The target is an ImmA/IrrE family metallo-endopeptidase from Enterobacterales, or possibly one domain of it.

Target sequence: MTIAKRELGHRVSPLSNDMIKSYAQRLRDVLQISNHTYLRLDVLLEGLMASESIDLEIVEDHELPKRYAVTYPDKNKIVLQQSVYDALCSGENHARFTVAHEIGHLIMHRNQGAYARSKSNGGHKIYEDSEWQADVFASHFLIDARLVSPAMNAEDISITFGVSLQAAETWMRKNVKR

Starting binder sequence: RRRRLADALFAGDFYVLFRLLRAARRRRRRGGSGSSREELEREEERLKEIFRRLIDRAREIVDDARR

The two are predicted to dock like this:
Amino acid sequence: MTIAKRELGHRVSPLSNDMIKSYAQRLRDVLQISNHTYLRLDVLLEGLMASESIDLEIVEDHELPKRYAVTYPDKNKIVLQQSVYDALCSGENHARFTVAHEIGHLIMHRNQGAYARSKSNGGHKIYEDSEWQADVFASHFLIDARLVSPAMNAEDISITFGVSLQAAETWMRKNVKR
Amino acid sequence: RRRRLADALFAGDFYVLFRLLRAARRRRRRGGSGSSREELEREEERLKEIFRRLIDRAREIVDDARR
Repeated sequence: MTIAKRELGHRVSPLSNDMIKSYAQRLRDVLQISNHTYLRLDVLLEGLMASESIDLEIVEDHELPKRYAVTYPDKNKIVLQQSVYDALCSGENHARFTVAHEIGHLIMHRNQGAYARSKSNGGHKIYEDSEWQADVFASHFLIDARLVSPAMNAEDISITFGVSLQAAETWMRKNVKR
Repeated sequence: RRRRLADALFAGDFYVLFRLLRAARRRRRRGGSGSSREELEREEERLKEIFRRLIDRAREIVDDARR
């Protein structure tokens, strides 16, 4: 029996976990926030809006019934459910991860239309998947490995970086050597 | 004015730069008329451009390394 997996995103040019980690850390460096453990994504999003670097549309939840948000990288546009936007402003971890995920699309997924149309027979690989890449970006953008000490467990990471326990556990499985 | 922007860049803190942008936007919306308003509009636009350049640099990093 095949257990249902999360839905795949668009096929995009491939990126490895390590490449995406490097991009997330470099973005923190460019924004000059590398020494901050807890990122204020509400402030980042407001800055992008105020500078007119993105077009942000907030819609009623039923207008996006299958997802919390969507990004159109080539239009510099993010659409968020109202409840996600409210939760972000309240500092809730799931909303912070959702917005970090959408920022990942803005950074990594411009000009991917031609690649998406060149589908291989039978789908695409995980490291060619836009949604996987955006999740990996979000985890590395929120959890900066350079600020993680060897003594931290998943609960420590969750609290320190403002991510769910599940996100912290997944990050540790992928990024802490055994 | 120029010093506040430079202070934000030297402080290396995106959040400070954002606060300066918010303050500039509030002053523009509440500012008077004439040359004072034009000066406030120029200040806001300078700050917006700095944000745009930061995001453009991030995208260039990905574009350069995608091979």

All structures and effects on binding described here are computed predictions, and none has been measured.

The first mutant makes the swaps Y15H and F18R in the binder's second helix. The starting design cannot be placed reliably on the target, so neither aromatic residue has known partners. By the model, the mutant is less likely to bind, and the start remains the running best. Its placement is also uncertain, so any cost of trading large rings for more polar groups cannot be traced to contacts.

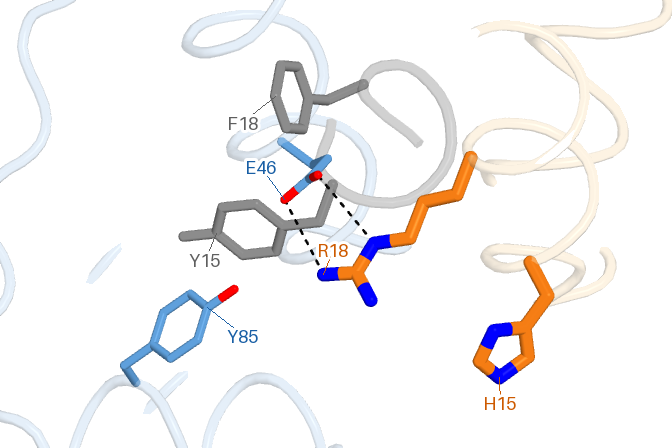
F18R and Y15H near target Glu46 and Tyr85, with the old binder overlaid on the new pose, old side chains in gray, new ones in orange and target residues in blue. In every panel, a dashed line is a polar contact in that particular model; the text counts only contacts that most of the models share.

R22H, R59T and R66M replace arginines in the second and third helices, none with an established contact. The combination is predicted to be harmful. It lowers the binder's positive charge, but no dependable interface emerges to show whether that matters.

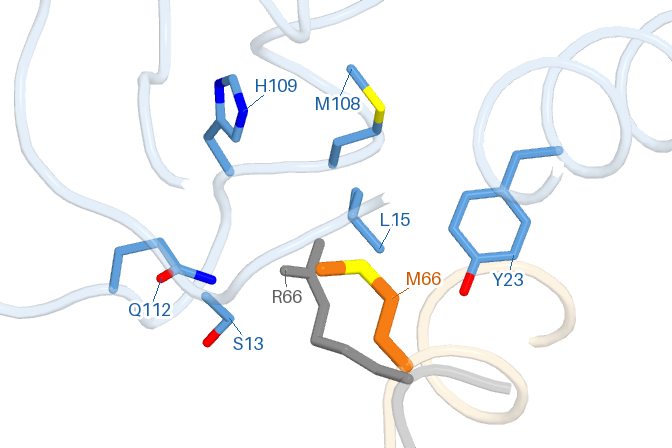
R66M with target Ser13, Leu15, Tyr23, Met108, His109 and Gln112.

D13L changes a binder loop, while R25D and R59P alter the second and third helices, again at sites without known partners. The model finds this mutant less likely to bind. Its position is unresolved, though proline lacks the amide hydrogen that a helix needs and may disturb the fold.

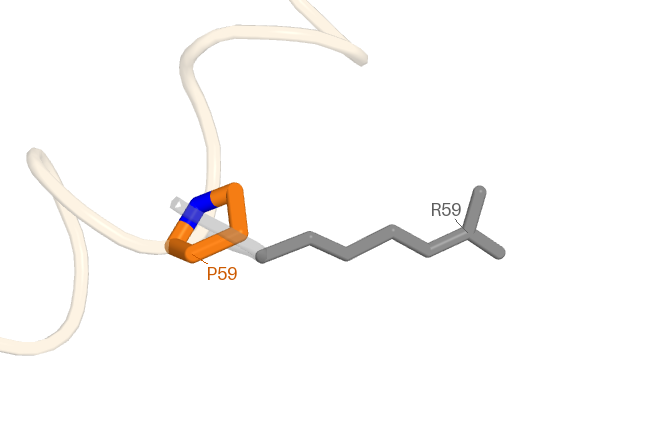
R59P, with the old binder overlaid on the new pose and no target residue near enough to draw.

F14Q and Y15L remove neighboring rings from the second helix, and K48Y adds one to the third. The predicted effect is harmful. With the complex undefined before and after, lost aromatic surface is only a possible explanation.

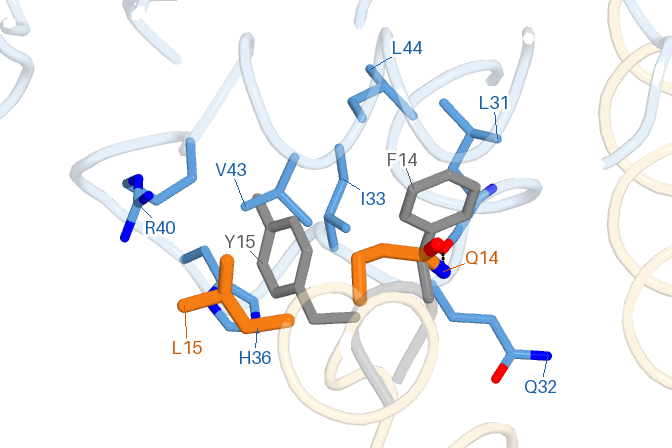
F14Q and Y15L with target Leu31, Gln32, Ile33, His36, Arg40, Val43 and Leu44.

Y15L appears again, now paired with R59Q. Binding becomes less likely, by the model. Leucine keeps hydrophobic character while giving up tyrosine's ring and hydroxyl, but no trustworthy contacts separate its effect from the glutamine's.

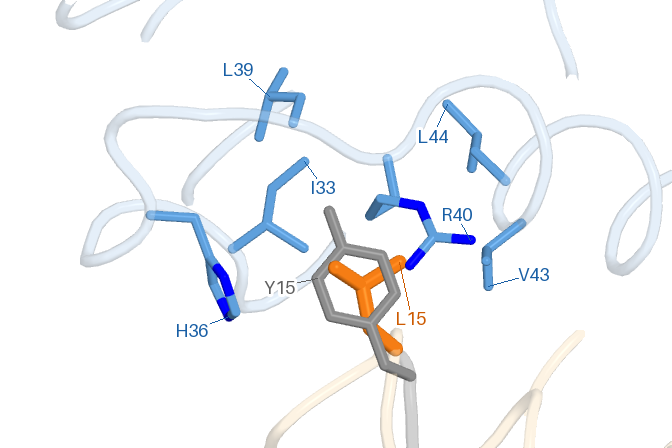
Y15L with target Ile33, His36, Leu39, Arg40, Val43 and Leu44.

F51L, R52H and L54F rework a short stretch of the third helix that has no assigned partners. Together they are predicted to be harmless, but they bring no gain and are not kept. Shifting a ring along this stretch leaves the binder without a settled position.

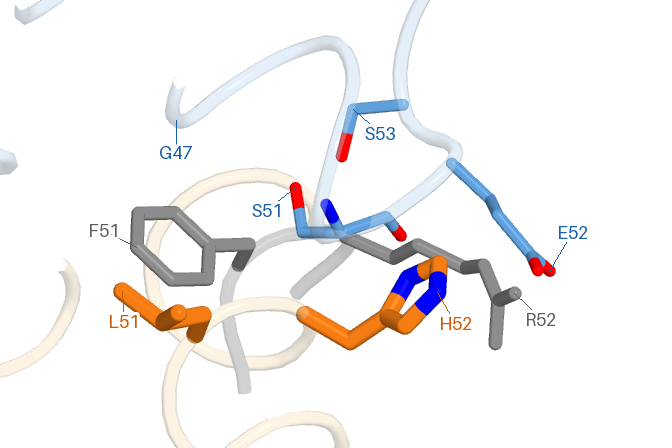
R52H and F51L with target Gly47, Ser51, Glu52 and Ser53.

F14R puts a charge in place of a ring on the second helix, and R59L removes a charge from the third. The resulting mutant is less likely to bind, by the model. Arginine would be a poor substitute if the ring is buried, but the placement is too uncertain to say.

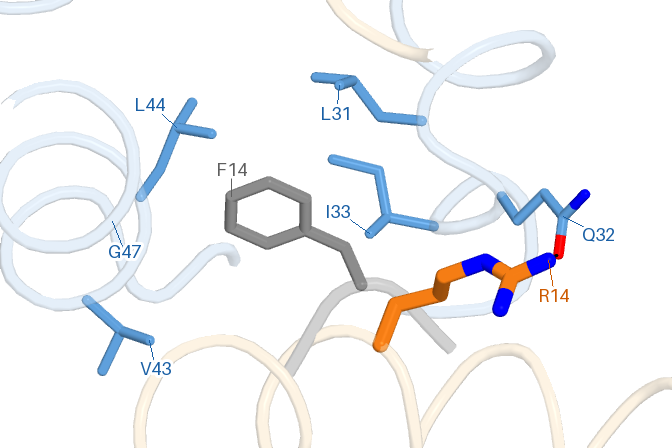
F14R with target Leu31, Gln32, Ile33, Val43, Leu44 and Gly47.

L9K in a loop and F18R in the second helix make hydrophobic sites positive, while R66D reverses a charge in the third helix. This set is predicted to be harmful. No reliable contacts account for it, although the result echoes the earlier mutant containing F18R.

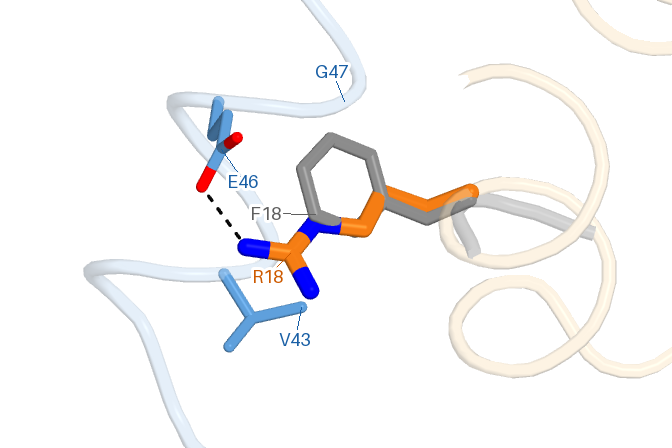
F18R with target Val43, Glu46 and Gly47.

L9M alters the same loop, and I55Q makes a hydrophobic site in the third helix polar. Neither original residue has known partners. The model rates the mutant less likely to bind, with no firm geometry to explain why, and the start is still the running best.

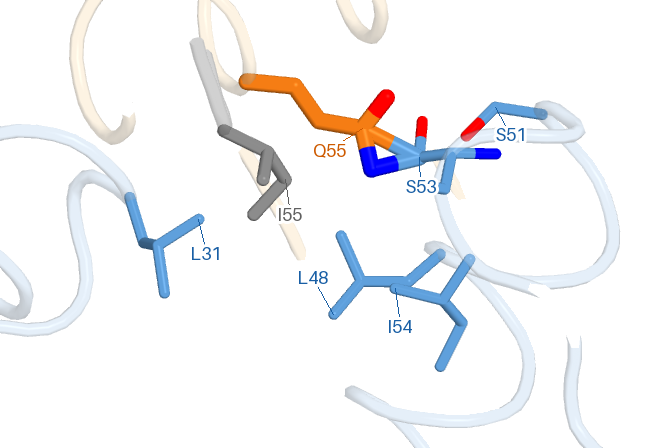
I55Q with target Leu31, Leu48, Ser51, Ser53 and Ile54.

I55W and I61L replace third-helix isoleucines whose contacts are likewise undefined. By the model, this mutant is far more likely to bind, and it becomes the running best. The binder now takes a definite position, with its Trp55 nestled among target Leu48, Ser53, Ile54, Leu106 and Ile107, and its Leu61 against target Arg26. The broad indole ring plausibly anchors the helix in this largely hydrophobic patch, which would also fit the poor showing of glutamine there. The leucine's share of the gain cannot be separated.

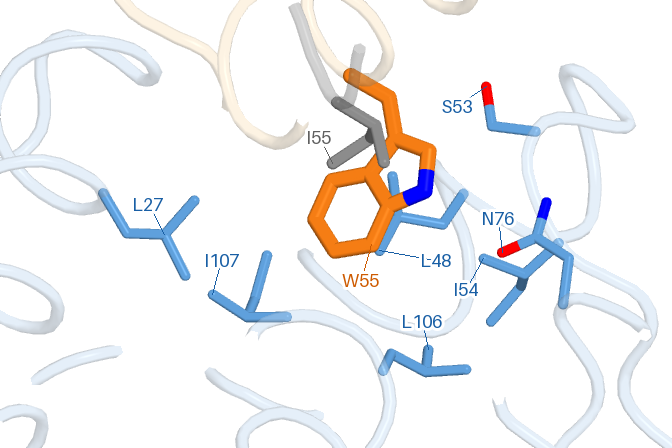
I55W with target Leu27, Leu48, Ser53, Ile54, Asn76, Leu106 and Ile107.

R52Q and V62W follow on the same helix. Binder Arg52 lies along target Glu52 and Ser53, forming a salt bridge with the former and a hydrogen bond to the backbone of target Ser51. Binder Val62 touches target Tyr23 and Ile107. The pair is predicted to be very helpful, and both swaps enter the running best. Gln52 keeps only the backbone bond, suggesting that the salt bridge is dispensable. Trp62 retains the valine's partners and reaches target Leu15 and Met108, while binder Phe14 shifts its backbone hydrogen bond from target Leu31 to Gln32. Wider hydrophobic coverage may contribute, but neither swap is tested alone.

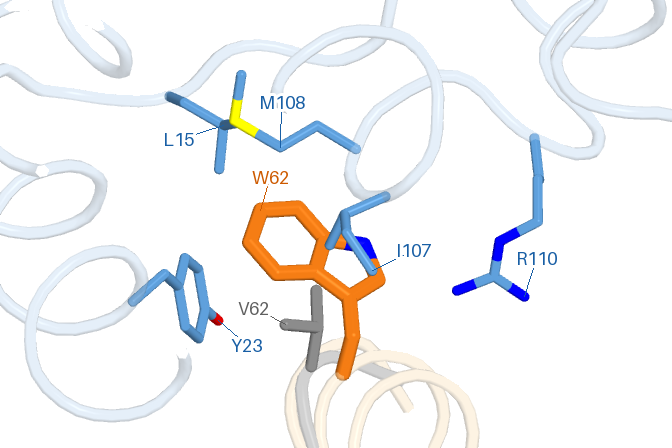
V62W with target Leu15, Tyr23, Ile107, Met108 and Arg110.

A65P and R67Q alter the binder's C-terminal end, where Ala65 rests on target Tyr23 and Arg67 has no lasting partner. Binding is much less likely, by the model. Pro65 trades that packing for a backbone hydrogen bond to Tyr23, and Gln67 stays free. Proline may distort the end of the helix, and the distant binder Phe14 also loses its hold on target Gln32 and Ile33.

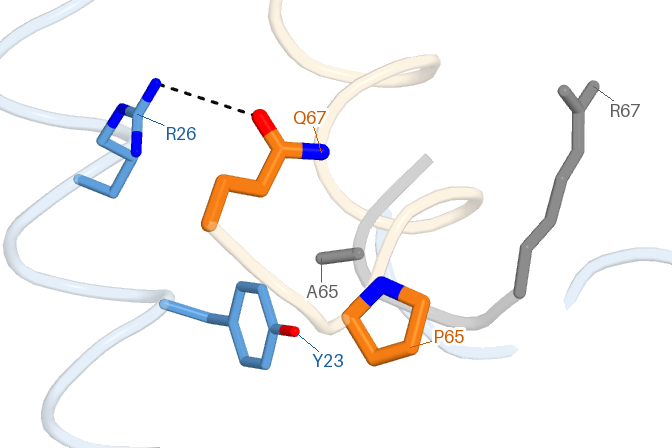
A65P and R67Q with target Tyr23 and Arg26.

F10E and A11G fall in a binder loop, and D63N in the third helix. Phe10 has no steady partner, Ala11 grazes target Asn35, and Asp63 forms a salt bridge with target Arg110. The swaps are predicted to be very harmful. Glu10 brushes target Gln32 and the Gly11 backbone bonds to it, but neutral Asn63 hardly reaches Arg110, and binder Asp13 loses its hydrogen bond to target His36. Both the missing charge pair and a looser loop are plausible causes.

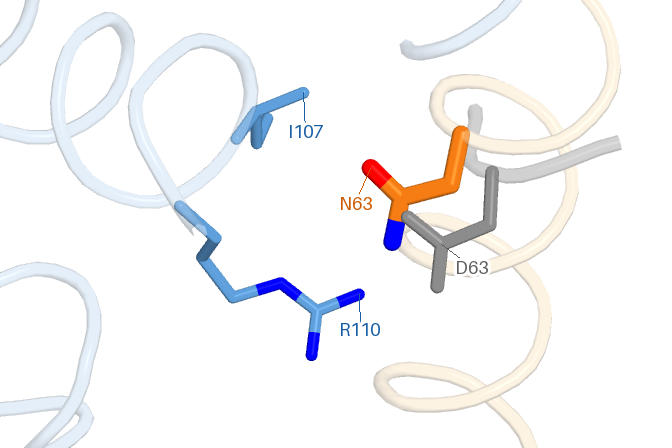
D63N with target Ile107 and Arg110.

A11G recurs alongside Y15I. Binder Ala11 only skims target Asn35, whereas Tyr15 spreads across target Ile33, His36, Arg40 and Val43 and hydrogen-bonds to the Arg40 backbone. The model makes this mutant far less likely to bind. Gly11 has no stable contact, Ile15 keeps only the packing against Arg40 and Val43, and binder Phe14 loses several contacts. Isoleucine probably lacks the reach and hydroxyl this site uses, though the glycine may share the blame.

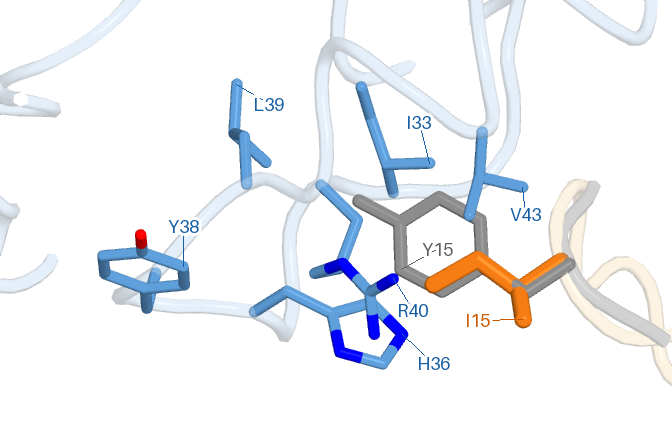
Y15I with target Ile33, His36, Tyr38, Leu39, Arg40 and Val43.

D13S shortens the loop residue that hydrogen-bonds to target His36, and W62V removes the ring covering target Leu15, Tyr23, Ile107 and Met108. The predicted effect is severely harmful. Ser13 leans on target Gln32 instead, Val62 retains just Tyr23 and Ile107, and binder Phe14 returns to target Leu31. Either the lost His36 bond or the reduced packing could be responsible.

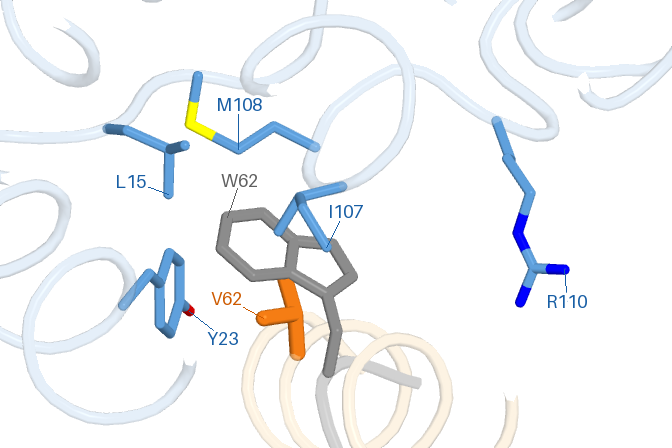
W62V with target Leu15, Tyr23, Ile107, Met108 and Arg110.

F51M and R59Q are then combined with W62V on the third helix. Binder Phe51 lies over target Gly47 and Ser51, Arg59 rests against target Arg110 and bonds to it through its own backbone, and Trp62 covers the patch around target Tyr23. This mutant is more likely to bind, by the model, and all three swaps pass into the running best. Met51 keeps the same partners, and Val62 again gives up target Leu15 and Met108. Gln59 hydrogen-bonds to target Asn76, Arg110 and the Leu106 backbone. A neutral amide plausibly suits this site better than a positive charge beside Arg110, although R59Q did not rescue the earlier Y15L mutant, which lacked Trp55. Tryptophan is evidently not essential at position 62, which casts more suspicion on D13S in the preceding mutant.

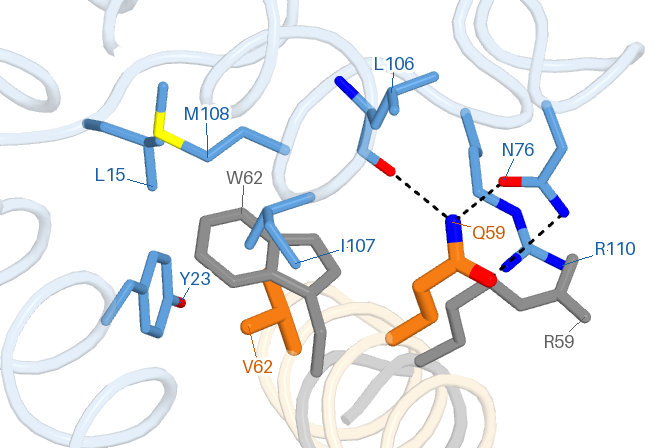
W62V and R59Q with target Leu15, Tyr23, Asn76, Leu106, Ile107, Met108 and Arg110.

L21Q, L61F and V62T affect both long helices. Binder Leu21 touches target Ala50, Leu61 meets target Arg26 through packing and a backbone hydrogen bond, and Val62 sits against target Tyr23 and Ile107. The mutant is predicted to be highly harmful. Gln21 scarcely reaches Ala50, while Phe61 adds target Tyr23 but loses its backbone bond, and Thr62 adds target Met108. Hydrogen bonds also disappear from binder Arg25 to target Ala50, from binder Trp55 to target Asn76, and from binder Gln59 to target Arg110. Polar groups at hydrophobic sites, or the bulkier ring, may unsettle both helices.

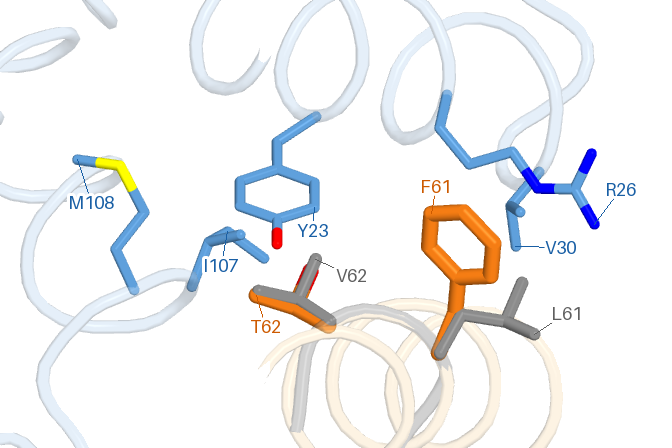
V62T and L61F with target Tyr23, Arg26, Val30, Ile107 and Met108.

The best design overall carries F51M, R52Q, I55W, R59Q and I61L, with position 62 back at valine. By the model, it is far more likely to bind than the start, and its interface is predicted with confidence.

Final binder sequence: RRRRLADALFAGDFYVLFRLLRAARRRRRRGGSGSSREELEREEERLKEIMQRLWDRAQELVDDARR

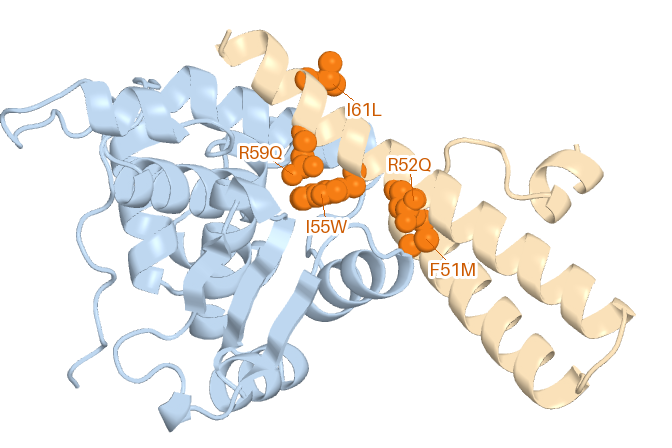
The whole final complex, with the target in pale blue, the binder in pale orange and side chains that differ from the start as orange spheres.

The predictions favor a binder that engages this target with two helices, though the swaps always came in groups and individual preferences remain inferences. The third helix is best served by a large aromatic at position 55, among target Leu27, Leu48, Ile54, Leu106 and Ile107. Around it, the model favors leucine at 61 against target Arg26, a hydrophobic valine or tryptophan at 62 against target Tyr23 and Ile107, and methionine at 51 over target Gly47. The preferred polar partners are glutamine at 52 for the target Ser51 backbone, glutamine at 59 for target Asn76 and Arg110, and aspartate at 63 for Arg110's charge.

On the second helix, the predictions favor keeping Phe14, Tyr15 and Phe18 over the target surface formed by Leu31, Ile33, Val43, Leu44 and Gly47, with binder Leu21 beside target Ala50 and the loop's Asp13 bonded to target His36. They weigh against smaller or charged replacements for those rings, polar residues at 21, 55 or 62, glycine at 11, and proline in the third helix.